# Design review of a minibinder against bacterial ribosomal protein uL6

The target was the bacterial large ribosomal subunit protein uL6.

Target sequence: MSRIGKQPIIIPTGVEVKIEGQIITVKGPKGEIKQSVIAGILVAKKENELIVAPVKESKQWSKFWGLTRALLHNNIVGVNEGFVKKLEMVGVGYKAAMSDSRTLKIEAGFSHSVMMIVPDGLTATAEKSNITISGFDKQKVGQFAAKIRAIRPPEPYKGKGIRYQGEKVRRKEGKKAAAVK

Starting binder sequence: DEEFEEAEESLMGNFDYYLKAKGIKGNVRRKRRRQRRALRKAAKDGDFIKMLRAAAEVMAEVEEEAEEEAEEQ

The predicted pose of the binder on its target:
Amino acid sequence: MSRIGKQPIIIPTGVEVKIEGQIITVKGPKGEIKQSVIAGILVAKKENELIVAPVKESKQWSKFWGLTRALLHNNIVGVNEGFVKKLEMVGVGYKAAMSDSRTLKIEAGFSHSVMMIVPDGLTATAEKSNITISGFDKQKVGQFAAKIRAIRPPEPYKGKGIRYQGEKVRRKEGKKAAAVK
Amino acid sequence: DEEFEEAEESLMGNFDYYLKAKGIKGNVRRKRRRQRRALRKAAKDGDFIKMLRAAAEVMAEVEEEAEEEAEEQ
């Protein structure tokens, strides 16, 4: 099956894409990203679509094609809408606050506060038990959010800890509690 | 058609980069003309996918020809 023209990337209104040889510049309301692509991956823009194709049909080029398409798609989403991860802290005395614009202070049941530096390109806000991480780089947003969660992952009994908003936390009370209901 | 002209220029840029990355230096003007002619021929059908296919075919052919020349040396 040919990869040419498969799964085009929609360029939303407000996002500009410029192709200069190997460099794809993606600019939108949330920021601008320059992305280099490997030699042998063709990228072209038509109307509101960005189309990616490999120079050859092979297993190796299929991987390069898929990686490049995913990166460009994420760049477009990132500069348009942005990537956000929301975390919530569960537990008495568990809270987070910004010590300054780049430093997140976390109280999660330790004898000391955990201080984290917010990486460049990310924005963090904290209000009481809620933490919001945002940025236009999906990987950086996800990585930083995961670091925060890892400070105190949710425990299985009361769900105390730091979790992603809406994350389901398994309980170990067993089936006995369900039967009583 | 302005959209096909923009696509042609971006694909020519990709072609130039590909030649450089593969170390293909001989007859660059003729190779560029070959690519542009293939793109314009495909664009007459109004089929953007045919443009991309034509570009990929010429790029692969030019690389194969360069490899064959190197093996004969």
């Amino acid at each position: 099956m040919s990869r040419i023209g498969k799964q085009p990337i929609i360029i939303p209104t407000g996002v500009e894409v410029k192709i200069e040889g190997q460099i794809i510049t993606v600019k939108g309301p949330k920021g601008e990203i320059k992305q280099s692509v490997i030699a042998g991956i063709l990228v072209a823009k038509k109307e509101n679509e960005l189309i990616v194709a490999p120079v050859k049909e092979s297993k190796q080029w299929s991987k390069f094609w898929g990686l490049t398409r995913a990166l460009l798609h994420n760049n477009i989403v990132g500069v348009n809408e942005g990537f956000v991860k929301k975390l919530e802290m569960v537990g008495v005395g568990y809270k987070a606050a910004m010590s300054d614009s780049r430093t997140l202070k976390i109280e999660a049941g330790f004898s000391h506060s955990v201080m984290m530096i917010v990486p460049d390109g990310l924005t963090a806000t904290a209000e009481k038990s809620n933490i919001t991480i945002s940025g236009f780089d999906k990987q950086k947003v996800g990585q930083f959010a995961a670091k925060i969660r890892a400070i105190r992952p949710p425990e299985p009994y009361k769900g105390k800890g730091i979790r992603y908003q809406g994350e389901k936390v398994r309980r170990k009370e067993g089936k006995k509690a369900a039967a009583v209901k | 058609d302005e959209e096909f002209e923009e696509a042609e220029e971006s694909l020519m840029g990709n072609f130039d980069y590909y030649l450089k990355a593969k170390g293909i230096k001989g007859n660059v003007r003729r190779k560029r003309r070959r690519q542009r002619r293939a793109l314009r021929k495909a664009a007459k059908d109004g089929d953007f996918i045919k443009m991309l296919r034509a570009a990929a075919e010429v790029m692969a052919e030019v690389e194969e020809e360069a490899e064959e020349e190197a093996e004969e040396q």

All structures and binding outcomes described here came from computational prediction of the complex, and none was measured.

1. The first variant combined L11K in the binder's first helix with L52Y in its third. Leu11 had rested against target Leu42 and Ala44, and Leu52 against target Ile51. Predicted affinity fell sharply relative to the starting design, which was kept. The variant could not be placed reliably on the target. Both leucines had faced nonpolar strand residues, so either burying a lysine charge or fitting in a bulky tyrosine may have been costly.

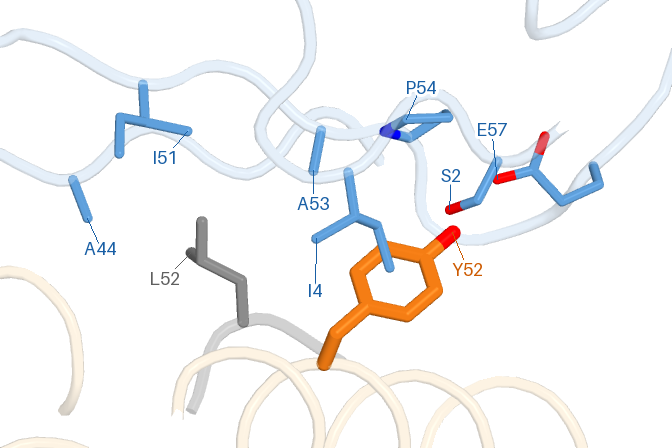
L52Y overlaid on the earlier pose near target Ala44, Ile51 and Ala53, with the old side chain gray, the new one orange and target residues blue. The close-ups each come from a single predicted structure, whose polar contacts are dashed; some don't hold up in repeat predictions, and the text doesn't count them.

2. E3K and Y17V changed two positions on the first helix. Binder Glu3 had touched target Glu47 despite their like charges, and Tyr17 had lain on target Gln22 and Ala39. The variant greatly underperformed the starting design in silico and had no dependable binding mode. Reversing the charge should have relieved repulsion, but valine probably could not cover the surface that the tyrosine ring had reached. The two effects were not separated.

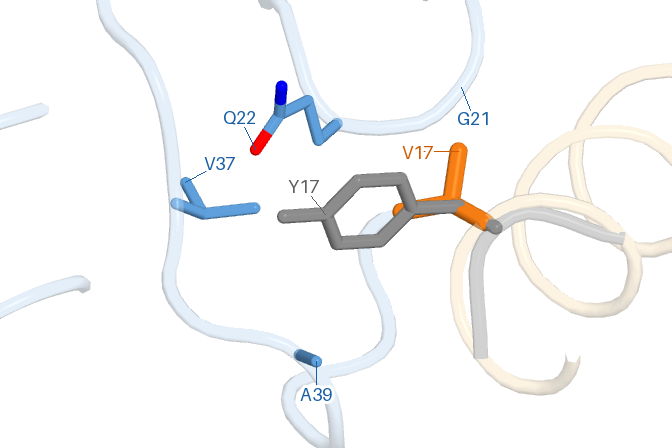
Y17V overlaid on the earlier pose, with target Gly21, Gln22, Val37 and Ala39.

3. N14A removed the binder amide that had hydrogen-bonded to the backbone of target Val43, while Y17Q replaced the ring over target Gln22 and Ala39. Together they were expected to reduce affinity severely. No trustworthy complex emerged. Alanine cannot make a side-chain hydrogen bond and glutamine offers less flat surface than tyrosine, so neighboring supports may have been lost together.

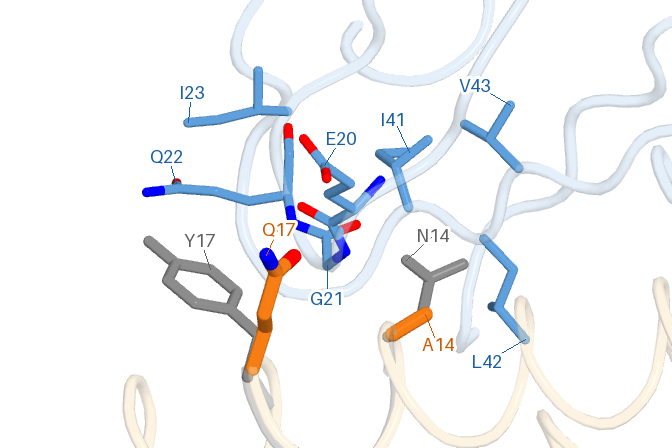
N14A and Y17Q superposed on the earlier pose, near target Gln22, Ile41, Leu42 and Val43.

4. E3K, opposite target Glu47, was next paired with L11D at the leucine touching target Leu42 and Ala44. Predicted affinity fell far below that of the starting design, and the binder's position became uncertain. Aspartate is short and strongly hydrated, making it a plausible mismatch for this nonpolar patch, although the lysine could also have contributed.

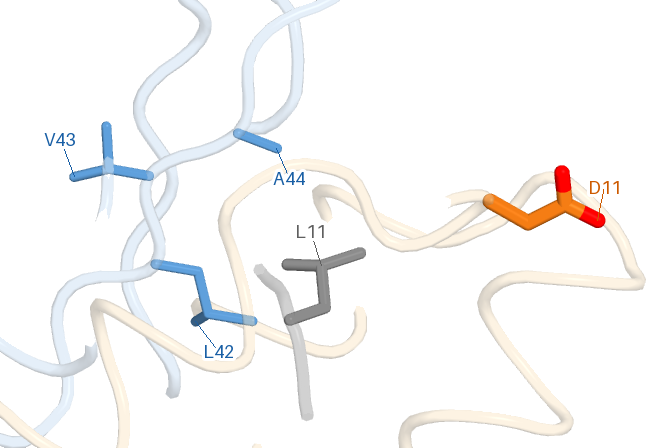
L11D overlaid on the earlier pose beside target Leu42, Val43 and Ala44.

5. L11F and I49L kept both binder positions hydrophobic. Leu11 had contacted target Leu42 and Ala44, and Ile49 had contacted target Ile51. This variant underperformed in silico by a wide margin, leaving no reliable contacts to inspect. Hydrophobicity alone was apparently insufficient: the larger ring or the altered branching may have disturbed the fit against the strands.

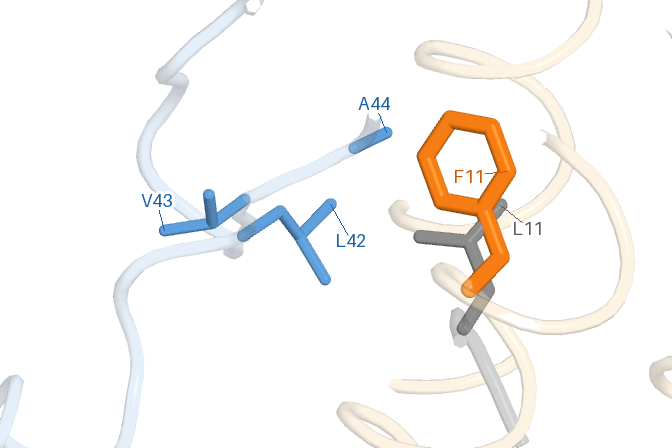
L11F with target Leu42, Val43 and Ala44.

6. This variant joined E3K, beside target Glu47, to A55I, where the binder's alanine had only grazed target Leu42. A large fall in predicted affinity followed, with no well-defined pose. Isoleucine may have crowded a space suited to a methyl group. Alternatively, the new lysine may have traded repulsion from target Glu47 for repulsion from its neighbor Lys46.

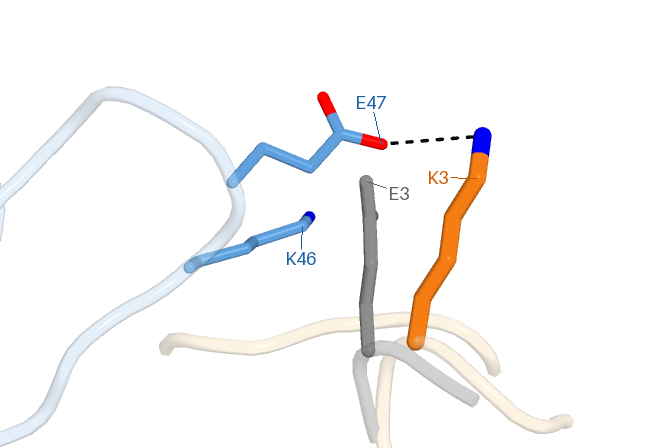
E3K with target Lys46 and Glu47.

7. E3Q neutralized the binder charge near target Glu47, and Y18H changed the ring that had covered target Ala39, Gly40 and Val55. The pair was expected to reduce affinity greatly, so the starting design remained the best design so far. The docking was unresolved. Histidine, being smaller and more polar, may have covered those loop residues poorly, though its effect was not isolated.

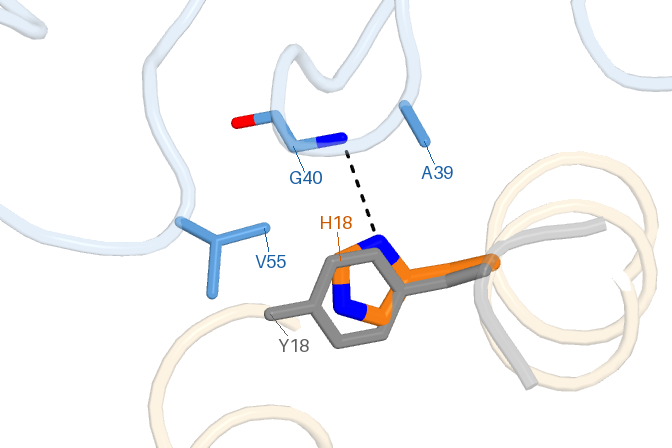
Y18H with target Ala39, Gly40 and Val55.

8. F48L and A60L both lay on the binder's third helix. Phe48 had sat against target Ala44, Lys45, Lys46 and Ile51, whereas Ala60 had scarcely reached target Val55. Predicted affinity rose sharply, and this became the best design so far, with both substitutions carried forward. Leu48 kept the ring's partners except target Lys46, and Leu60 lay against target Val55 and Lys56. Elsewhere, binder Leu52 gained target Leu42, binder Glu3 moved from target Glu47 to Lys46, and binder Tyr18 lost target Val55. The hydrogen bond from binder Asn14 shifted from the backbone of target Val43 to that of Ile41. Less bulk at one end of the contact face and more at the other may have seated the helix better, but neither substitution could be credited alone.

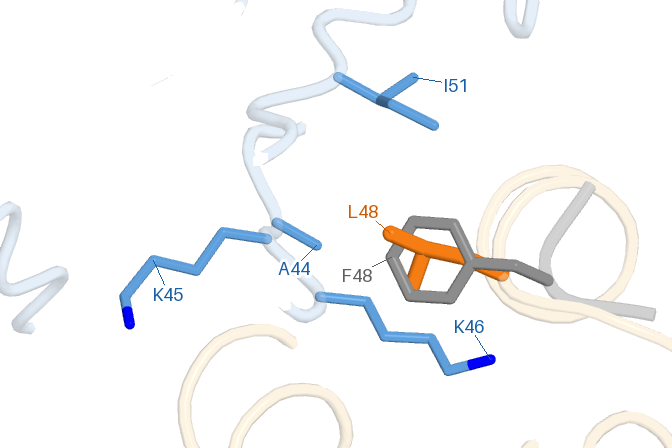
F48L with target Ala44, Lys45, Lys46 and Ile51.

9. N14T and Y17V were made in this new background. Binder Asn14 had touched target Leu42 and bonded to the Ile41 backbone, while Tyr17 had covered target Gln22 and Ala39 and hydrogen-bonded to the former. The variant heavily underperformed the best design so far in silico, and its placement was unreliable. Both replacements branch close to the backbone, which may have limited their reach and suited the helix poorly.

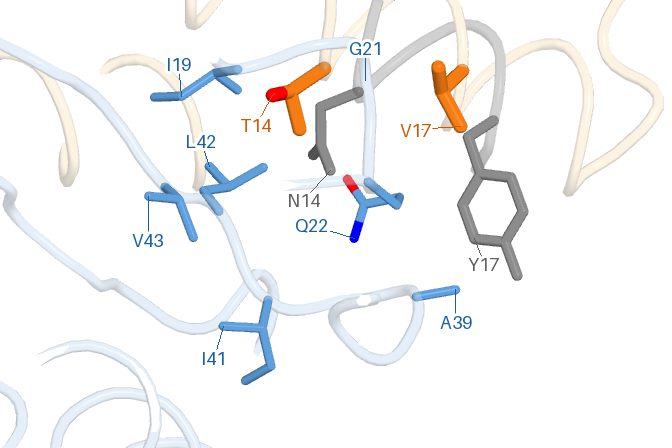
N14T and Y17V with target Gln22, Ala39, Ile41 and Leu42.

10. L11I reshaped the binder side chain on target Leu42 and Ala44, and L60F enlarged the one on target Val55 and Lys56. Predicted affinity fell steeply, and no credible arrangement of the two chains was found. Leucine's particular shape may have mattered at either site, since isoleucine moves bulk toward the helix and phenylalanine needs room for a rigid ring.

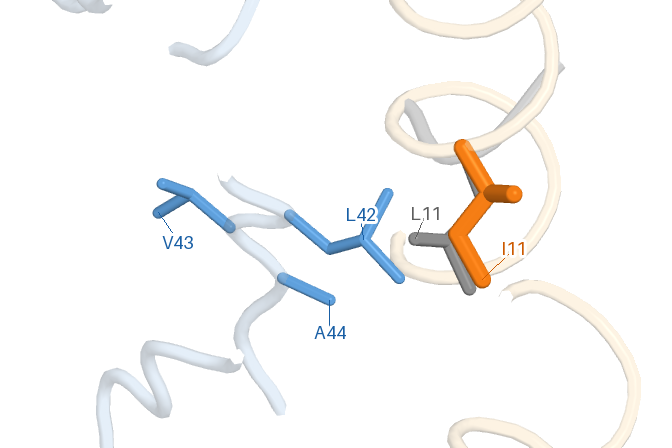
L11I superposed on the earlier pose, with target Leu42, Val43 and Ala44.

11. Y18V and L60S shortened two binder side chains facing target loops. Tyr18 had met target Ala39 and Gly40, and Leu60 had met target Val55 and Lys56. The substitutions were expected to reduce affinity markedly. The modelled complex was too uncertain to interpret, but lost nonpolar coverage of one or both loops was a reasonable explanation.

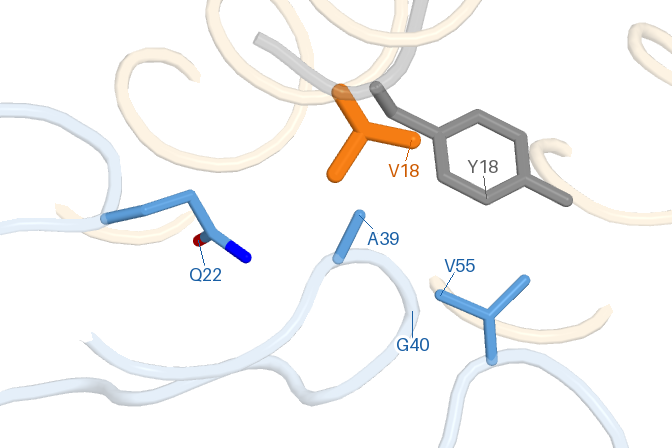
Y18V with target Gln22, Ala39, Gly40 and Val55.

12. G13H added a side chain where the binder had just brushed target Gly21, and R53M replaced an arginine lying against target Ile4. In silico, the variant underperformed badly and lacked a settled pose. Histidine may have been too large for the close approach to the target loop. Methionine would seem compatible with an isoleucine neighbor, so that contact offered no explanation.

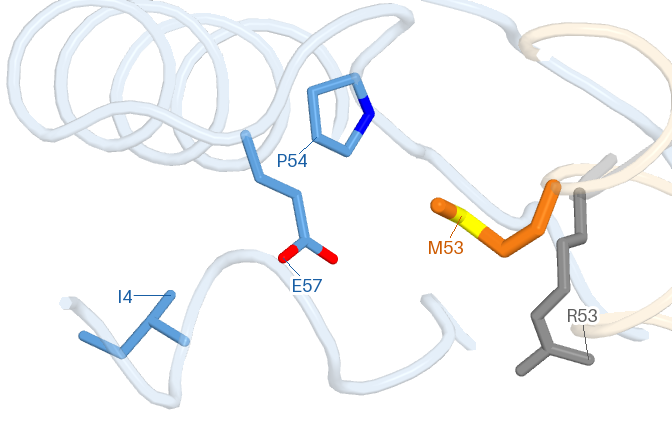
R53M with target Ile4, Pro54 and Glu57.

13. A21G was combined with L48R. Binder Ala21 had made only marginal contact with target Ala39, while Leu48 had nestled against target Ala44, Lys45 and Ile51. There was a steep fall in predicted affinity, and the new contacts could not be established. Arginine probably suited a partly nonpolar site bordered by lysines poorly, and glycine may also have loosened the first helix.

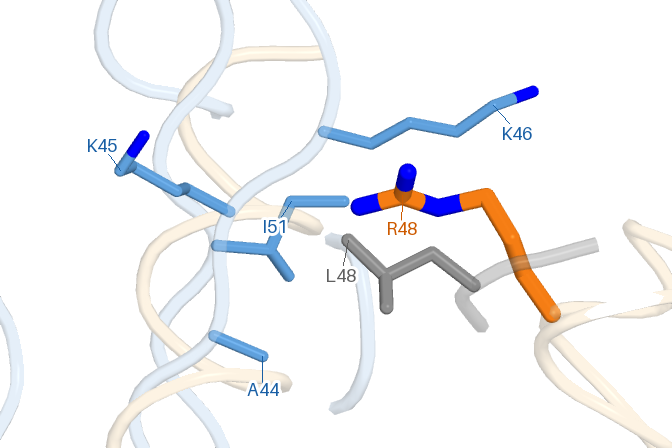
L48R overlaid on the earlier pose, with target Ala44, Lys45, Lys46 and Ile51.

14. N14I and M59E changed polarity in opposite directions. Binder Asn14 had bonded to the target Ile41 backbone and touched Leu42, and Met59 had spanned target Leu42 and Val55. The variant was expected to reduce affinity substantially and gave no reliable binding geometry. Isoleucine's side chain cannot hydrogen-bond, and glutamate would put a charge between hydrophobic residues, so either mismatch could have been responsible.

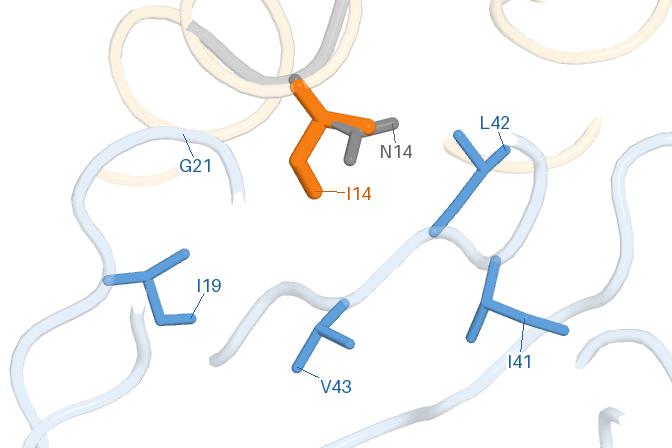
N14I superposed on the earlier pose near target Ile41, Leu42 and Val43.

15. F4E replaced a binder ring that had leaned on target Lys46, and R53L replaced the arginine beside target Ile4. Predicted affinity fell a long way, with the binding mode left undetermined. The earlier contacts did not readily explain this, because glutamate could pair with lysine and leucine with isoleucine. Lost aromatic packing or a change within the binder's own fold remained possible.

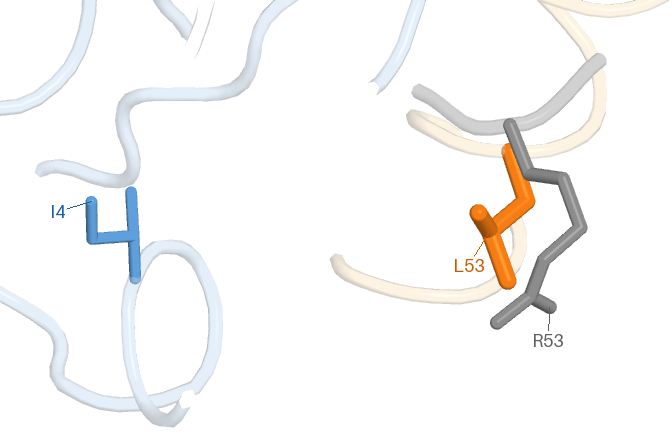
R53L with target Ile4.

16. E6L removed the binder carboxylate that had formed a salt bridge with target Lys45, while L48Y put a ring at the position touching target Ala44, Lys45 and Ile51. The result strongly underperformed in silico and could not be docked with confidence. Losing the charge pair may have hurt, as may returning to aromatic bulk at position 48, now with a hydroxyl to accommodate.

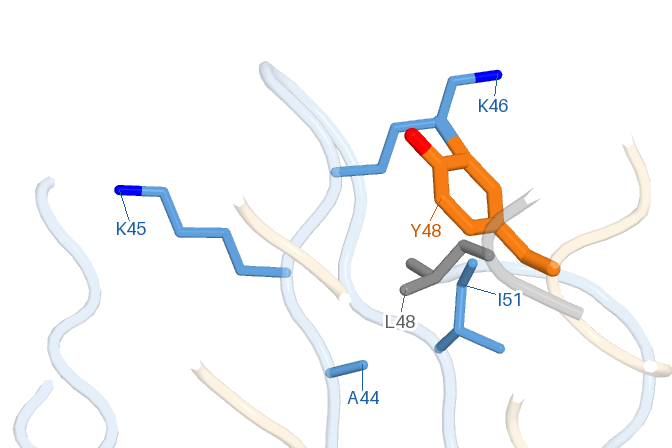
L48Y with target Ala44, Lys45, Lys46 and Ile51.

17. E3W and N14Q enlarged two residues on the first helix. Binder Glu3 had rested on target Lys46, and Asn14 had touched target Leu42 while bonding to the Ile41 backbone. The variant outperformed the best design so far in silico and replaced it, carrying both substitutions forward. Trp3 still contacted target Lys46. Gln14 kept target Leu42 but bonded to the Val43 backbone, and binder Leu52 gained target Ala44. The indole may have offered the lysine a broader surface, and the longer amide may have reached the strand more comfortably. Their separate contributions were unknown.

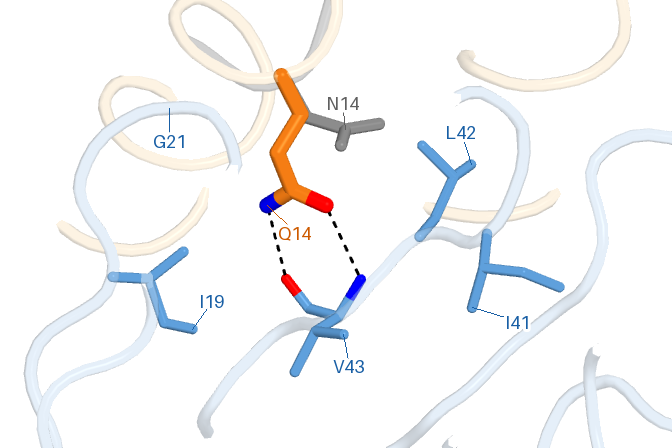
N14Q with target Ile19, Gly21, Ile41, Leu42 and Val43.

18. Q14F and A56I introduced larger hydrophobic side chains. Binder Gln14 had contacted target Leu42 and bonded to the Val43 backbone, and Ala56 had sat against target Val55. Predicted affinity fell sharply, and neither substitution was kept. No dependable interface was obtained. Phenylalanine could not supply the hydrogen bond, and isoleucine may have pushed the third helix away from the target.

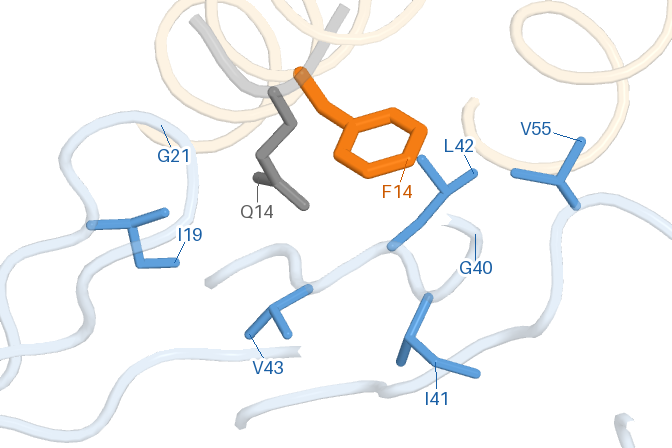
Q14F with target Ile19, Ile41, Leu42, Val43 and Val55.

The best design overall was variant 17, carrying E3W, N14Q, F48L and A60L. It far outperformed the starting design in silico, and its interface was predicted with confidence.

Final binder sequence: DEWFEEAEESLMGQFDYYLKAKGIKGNVRRKRRRQRRALRKAAKDGDLIKMLRAAAEVMLEVEEEAEEEAEEQ

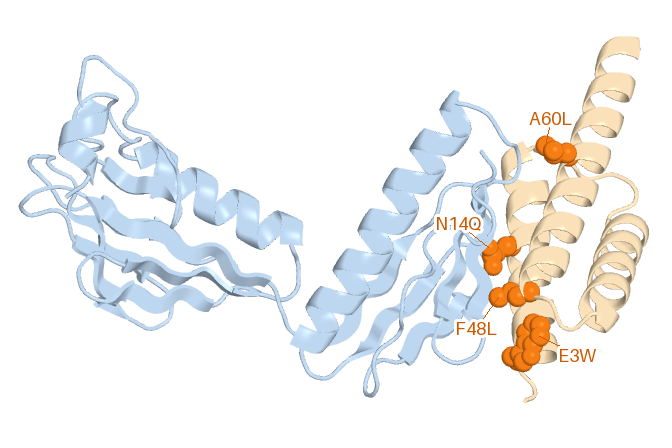
The whole final complex, with the target pale blue, the binder pale orange and the side chains changed by E3W, N14Q, F48L and A60L as orange spheres.

The predictions favored a closely fitted aliphatic face over target Leu42, Ala44, Ile51 and Val55. In the final model, binder Leu11, Leu52 and Met59 converged on target Leu42, while binder Leu48, Ile49 and Leu52 gathered around target Ile51. Binder Ala56, Met59 and Leu60 covered target Val55. Leucines at positions 48 and 60, introduced together, gave the largest predicted gain.

Around that core, the favored designs kept an amide at binder position 14 that could hydrogen-bond to the target backbone, and a glutamate at position 6 paired with target Lys45. They also kept binder Tyr17 and Tyr18 over the target loop residues Gln22, Ala39 and Gly40. Tryptophan at position 3, against target Lys46, was favored in combination with binder Gln14.

The predictions disfavored variants that put charges at binder positions 11, 48 or 59, shrank either tyrosine, removed the amide at 14, or added bulk at the small positions 13, 55 and 56. Variants replacing binder Leu11 fared poorly even when the new residue was hydrophobic, as did those replacing Arg53 or placing lysine at position 3. Because every substitution came with a partner, these cautions apply most firmly to the combinations tried.